The binder covers two neighboring surfaces of a DUF4878 domain-containing protein from unclassified Nitrospirota: a helix rich in aliphatic and aromatic side chains, and a set of strands where a tryptophan lies among polar and charged residues.

Target sequence: MKGLIIVLLICGSWWWFWGRADGAVKVIEAQLEAVGKRDYASAYDYLATKTKAAMTPAEFQERFEKNPVAMGRAKSQFWSRSIENDVATISGTIESLDTKQTKARYVLIKENDRWVIQSFSF

The design is an 84-residue minibinder that faces these surfaces with its first and third helices.

Starting sequence: SDDDEKFKKIYKISKKMFFLMMKAVFTGSKKEKKKILKKIYKLLREIEKIIKELAKNPENKVQVRDLKAFYRIQVLIAKLIENQ

A model of the two together, with the target as the first chain:
């Protein structure tokens, strides 16, 4: 059935470009939500194993305390997305309640079939 | 900065195009299908214009590569619908 094949191409291409990064974006938003509640322990647990080995929980908390816009996120937009070899590169903006903005860039990898944060910058 | 808004605009256009493509696949009238395809091709031209703007910033290199691939696939799908 030619119509079914075309529908599969429409849905498959949509998922490939827009859908496959959704899990990574949700991890970023979960980290930022936890930071907003000052739950740095939960936020830290989203980091990749090698990142945890290179950054202590205290250093992690300090990074956010130096970036009050990211710490006080009211909303965020992560529309710049790409995935290559199970590495997600995602960037966008974080906005606080007082409308101040900061750029954010995240690199995520998969560990045990879960997206984890390898690096981030503001 | 405004590049994130350009990516968001491409998402909004792509969402509209998704629904138009689905409608065109199941439209039996050749006249109505051609009308929907005209709308799809217009949206593809808008996406191509935004891609060219995003490509000016080398920080977008990987994202633009993936976006160009998505665009080419959408053009192929439009042609498949047209020749259905």
């Amino acid at each position: 059935m030619k119509g079914l094949i075309i529908v599969l191409l429409i849905c498959g291409s949509w998922w490939w470009f827009w859908g496959r990064a959704d899990g990574a974006v949700k991890v970023i938003e979960a980290q930022l939500e936890a930071v907003g509640k000052r739950d740095y322990a939960s936020a830290y647990d989203y980091l990749a194993t090698k990142t945890k080995a290179a950054m202590t929980p205290a250093e992690f908390q300090e990074r956010f305390e130096k970036n009050p816009v990211a710490m006080g996120r009211a909303k965020s937009q992560f529309w710049s997305r790409s995935i290559e070899n199970d590495v997600a590169t995602i960037s966008g903006t974080i906005e606080s309640l007082d409308t101040k903005q900061t750029k954010a860039r995240y690199v995520l990898i998969k560990e045990n079939d879960r997206w984890v944060i390898q690096s981030f910058s503001f | 900065s405004d590049d994130d808004e350009k990516f968001k605009k491409i998402y909004k256009i792509s969402k509209k195009m998704f629904f138009l493509m689905m409608k065109a696949v199941f439209t039996g009238s050749k006249k109505e299908k051609k009308k929907i395809l005209k709308k799809i091709y217009k949206l593809l031209r808008e996406i191509e214009k935004i891609i060219k703007e995003l490509a000016k910033n080398p920080e977008n290199k990987v994202q633009v590569r993936d976006l160009k691939a998505f665009y080419r696939i959408q053009v192929l799908i439009a042609k498949l619908i047209e020749n259905q």

All structures and effects described here come from computation, and none has been checked in the laboratory. Each step makes replacements in the incumbent, the best binder so far, and is judged against it.

## Step 1

The binder's terminal S1 grazes target T93 and K103, and its K8, in helix 1, rests on target W79. What does S1D/K8M do?

Prediction: Binding is unchanged, and the incumbent stays. D1 forms a salt bridge with target K103 and M8 still meets W79, but binder D66 loses its bridge to target R20, perhaps offsetting the gain.

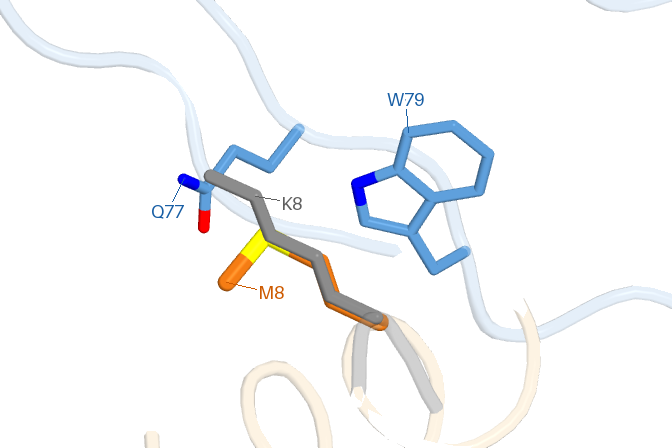
K8M beside target Q77 and W79, with the old side chain gray, the new one orange and target residues blue. These views use one predicted model apiece and draw its polar contacts as dashes; the description keeps to bonds found in a majority of the models.

## Step 2

In binder helix 3, L67 touches target F17, F70 touches S13, F17 and W18, and I73 grazes S13. How does L67A/F70R/I73V fare?

Prediction: The replacements leave binding about the same and are dropped. A67 loses contact, but R70 lies against target F17 and W18 and V73 reaches F17, which may compensate.

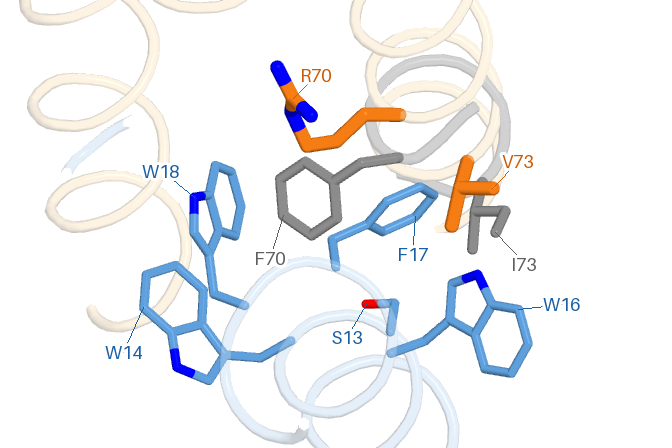
F70R/I73V with target S13, W14, W16, F17 and W18.

## Step 3

Binder F7 sits against target W79 and S80, while I73 only skims target S13. What follows from F7Y/I73D?

Prediction: Binding is unchanged, so the starting design remains. Both new residues keep the old contacts, suggesting that either ring suits position 7.

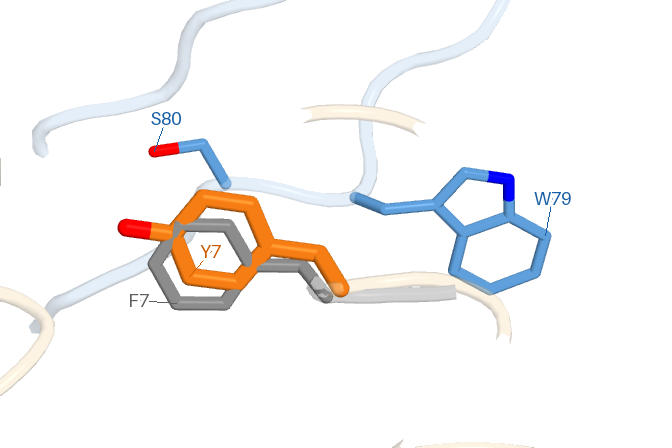
F7Y next to target W79 and S80.

## Step 4

Binder K61, in helix 3, has no lasting target contact, whereas F70 meets target S13, F17 and W18. What happens with K61A/F70N?

Prediction: Binding is improved, and this design becomes the incumbent. A61 stays off the target and N70 touches only F17, while binder D4 gains a salt bridge to target K103. The binder may settle differently, but neither replacement can be credited alone.

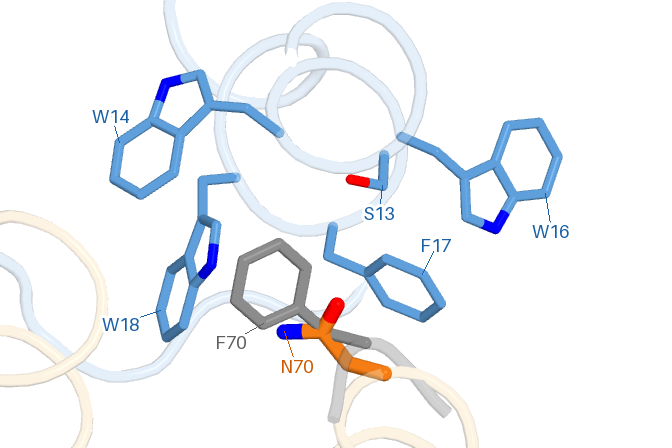
F70N with target S13, W14, W16, F17 and W18.

## Step 5

Binder K8 rests on target W79, K12 grazes target Q77, and Q63 now lacks a steady partner. What does K8M/K12E/Q63N bring?

Prediction: Improved binding carries all three replacements forward. M8 lies on target W79, E12 skims Q77, and N63 skims S80 and S82, while binder F7 regains target S80. Methionine suits a tryptophan face, yet it brought no gain alongside S1D in step 1, so the cause is unclear.

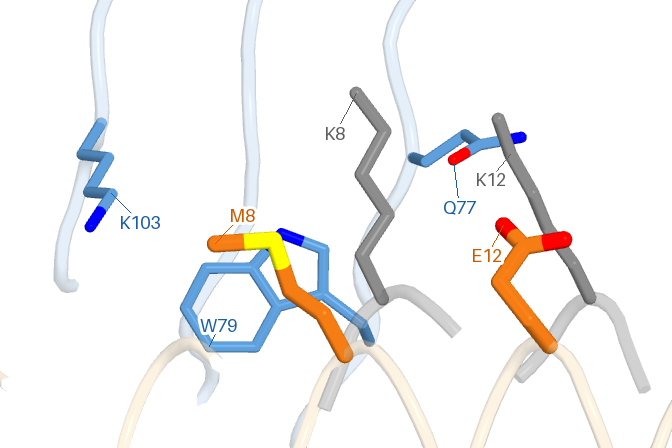
K8M/K12E near target Q77, W79 and K103.

## Step 6

Along binder helix 1, Y11 meets target W18, Q77 and W79, S14 meets W18, and M22 meets V7 and I10. How does Y11L/S14I/M22I compare?

Prediction: Binding is greatly reduced. I22 keeps its partners, but L11 shifts to target W14 and W18, and I14 to W14 and F17. Losing the tyrosine's reach across helix and strand may matter, as may added bulk at position 14.

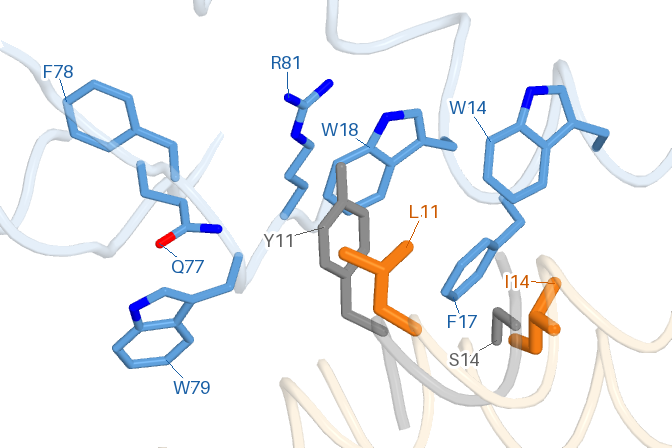
Y11L/S14I among target W14, F17, W18, Q77 and W79.

## Step 7

Binder R65 forms a salt bridge with target E84, while S1 and I73 graze target K103 and S13, respectively. What comes of S1D/R65S/I73P?

Prediction: Binding is reduced. D1 only skims target K103 and R105, and S65 and P73 make no steady contact. Binder N70 gains a hydrogen bond to target S13, but the lost bridge and a proline within helix 3 probably cost more.

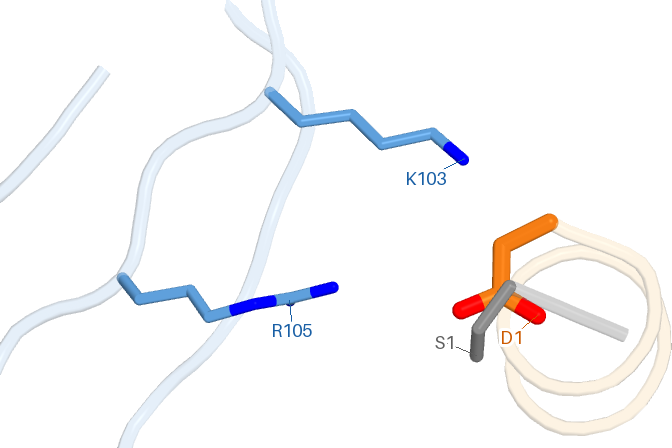
S1D near target K103 and R105.

## Step 8

Binder Y11 spans target W18, Q77 and W79, F18 covers target I10, C11 and W14, and I77 meets target L9 and I10. What does Y11W/F18A/I77V do?

Prediction: The combination reduces binding. W11 touches target W14, W18 and W79, but A18 hardly reaches W14 and V77 keeps only I10. The smaller side chains likely leave the hydrophobic helix less well covered.

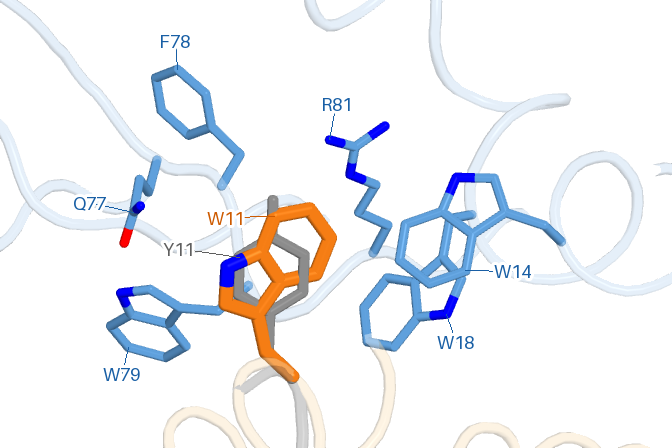
Y11W among target W14, W18, Q77 and W79.

## Step 9

Binder M21 touches target I10, N70 touches F17, and I77 touches L9 and I10. What if all become aromatic, through M21W/N70Y/I77Y?

Prediction: Binding is sharply reduced. The old partners remain, Y70 adds target W18, and Y77 hydrogen-bonds to target S13 and the backbone of L9 and I10. However, binder Q74 loses its bond to S13, and binder L80 and Q84 leave target I6, suggesting that the rings displace helix 3.

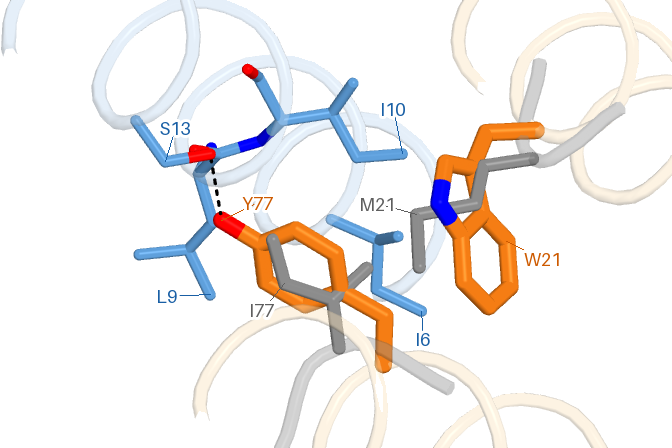
M21W/I77Y with target I6, L9, I10 and S13.

## Step 10

Binder M21 lies on target I10, and N63 skims target S80 and S82. How does M21R/N63D fare?

Prediction: A large reduction in binding follows. R21 still meets target I10, plausibly placing a charge in greasy surroundings. D63 has no steady contact, and the bridge from binder R65 to target E84 disappears, which may add to the cost.

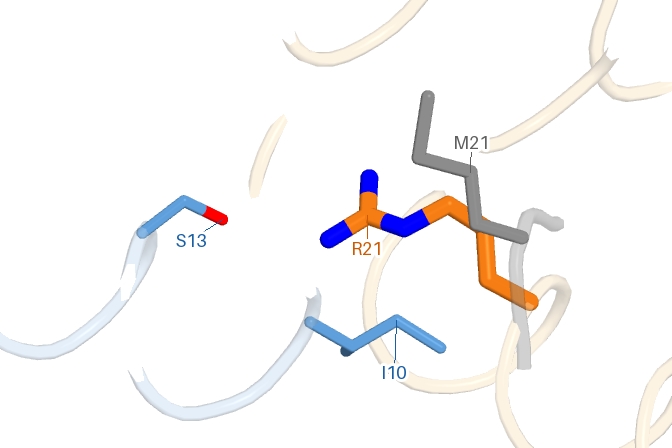
M21R beside target I10 and S13.

## Step 11

Binder S14 touches target W18, and M22 covers target V7 and I10. What is the effect of S14Y/M22N?

Prediction: Binding is reduced. Y14 stays on target W18, while N22 keeps only I10. A short polar amide seems a poor match for this aliphatic patch, though the larger residue at 14 may contribute.

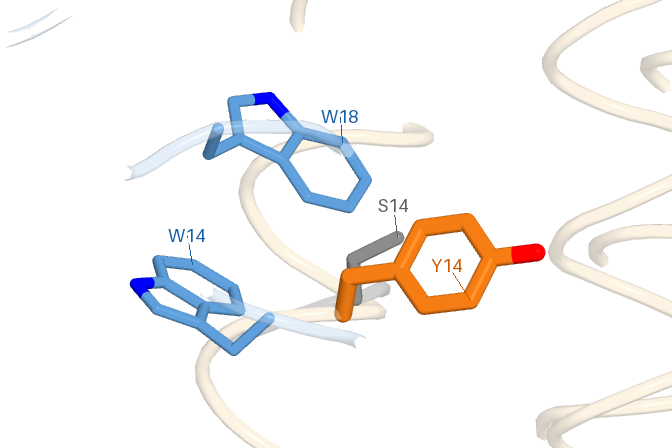
S14Y beside target W14 and W18.

## Step 12

Binder K15 grazes target W14 and Q77, and L80, late in helix 3, rests on target I6. Where does K15S/L80Y lead?

Prediction: It leads to greatly reduced binding. S15 skims target W14, Y80 touches I6 and L9, and binder F7 loses target S80. These modest changes do not explain so large a loss.

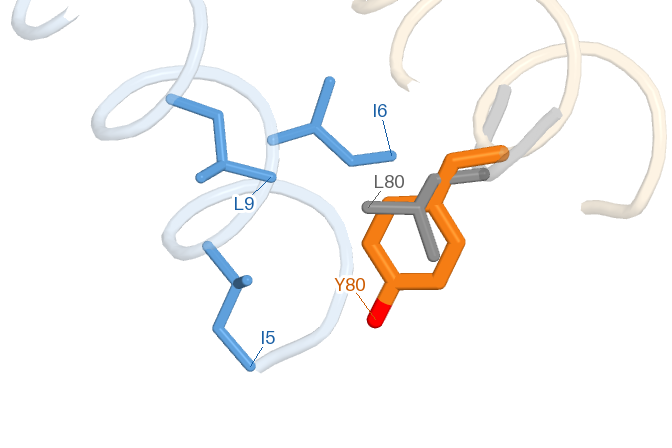
L80Y with target I5, I6 and L9.

## Step 13

Binder S14 meets target W18, F18 covers target I10, C11 and W14, and N70 meets F17. What about S14Q/F18Y/N70F?

Prediction: Binding is essentially unchanged, and the incumbent stays. Q14 touches target W14 and hydrogen-bonds to W18, Y18 loses C11, and F70 covers S13, W14 and F17. Binder D66 regains target R20 while binder M21 leaves target I10, so gains and losses may cancel.

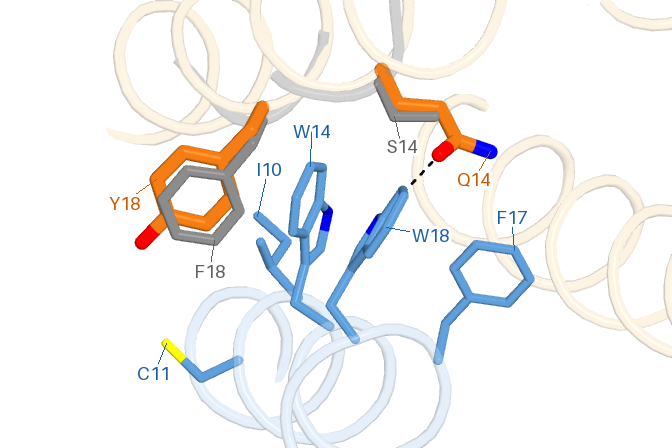
S14Q/F18Y with target I10, C11, W14, F17 and W18.

## Step 14

Binder Y11 spans target W18, Q77 and W79, while F18 and M22 together cover target V7, I10, C11 and W14. What does Y11K/F18V/M22F do?

Prediction: Binding is strongly reduced. F22 keeps its partners, V18 loses target C11, and K11 lies among three target tryptophans, close to the positive R81. Charge repulsion and thinner packing may both hurt, and binder D4 also loses its bridge to target K103.

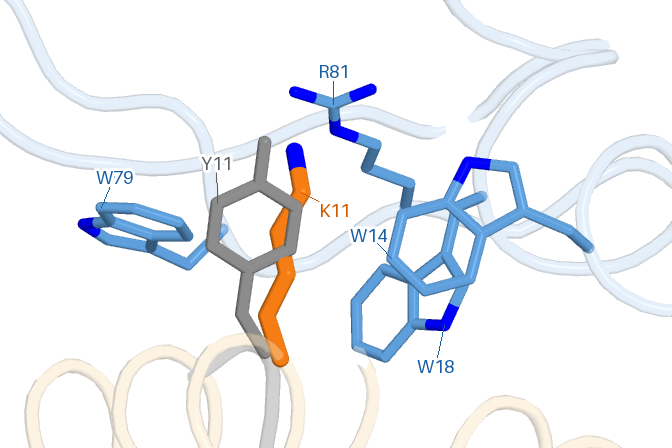
Y11K near target W14, W18, W79 and R81, with the old binder laid onto the new pose.

## Step 15

Binder S14 rests on target W18, and I73 grazes target S13. How does S14M/I73H compare?

Prediction: This pair reduces binding. M14 and H73 keep the same partners, so the contacts offer no clear reason.

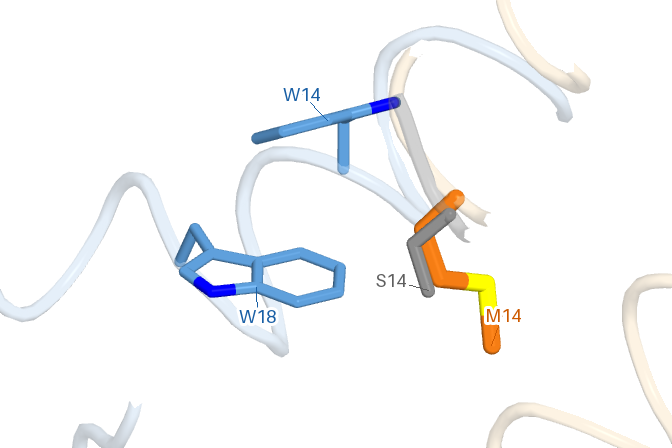
S14M beside target W14 and W18.

## Step 16

Three binder acids lightly touch the target: E5 at K103, E12 at Q77, and D66 at F17 and S82. What follows from E5D/E12D/D66A?

Prediction: Binding is reduced. D12 gains a hydrogen bond to target Q77, while D5 and A66 stay marginal. The cost may be indirect, since binder F7 leaves target S80 and binder R65 loses target E84.

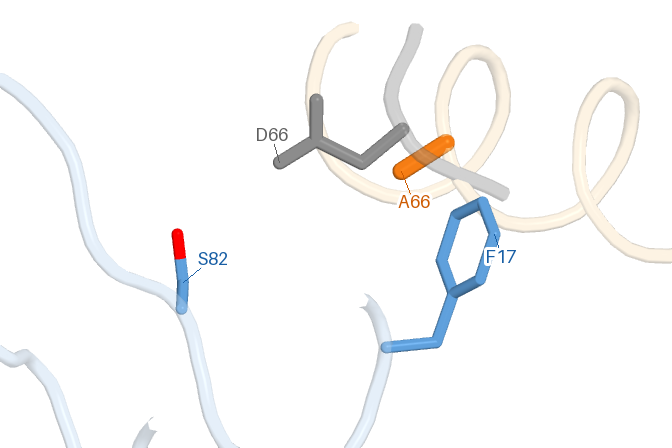
D66A near target F17 and S82.

## What the target wants

The best design is the one from step 5, carrying K8M/K12E/K61A/Q63N/F70N. Its predicted binding is greatly improved over the start, and its interface is modelled with confidence.

Final sequence: SDDDEKFMKIYEISKKMFFLMMKAVFTGSKKEKKKILKKIYKLLREIEKIIKELAKNPENAVNVRDLKANYRIQVLIAKLIENQ

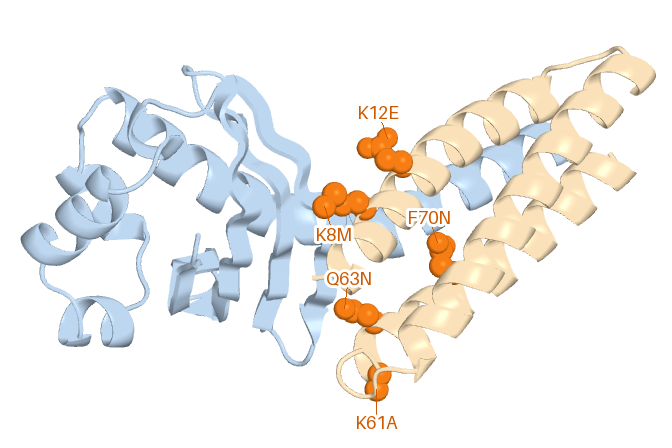
The final complex, with the target pale blue, the binder pale orange and side chains that differ from the start as orange spheres.

The predictions favor a hydrophobic cover for the target helix. Binder F18, M21, M22, V25 and F26 supply it from helix 1, and I77, L80 and I81 from helix 3. Around target W79 they favor an aromatic ring at binder position 7, accept methionine at 8, and prefer Y11, which links that strand to target W18.

Polar contacts complete the modelled interface: binder D4 and R65 pair with target K103 and E84, and binder Q74 hydrogen-bonds to target S13. Small polar residues serve at binder positions 14 and 70, although glutamine and phenylalanine there are tolerated in one combination.

Because the replacements came in groups, the warnings are tentative. The predictions disfavor charged or polar residues at binder positions 21 and 22, small ones at 18, leucine or lysine at 11, tyrosine at 77 or 80, proline in helix 3, and changes that break the bridge to target E84.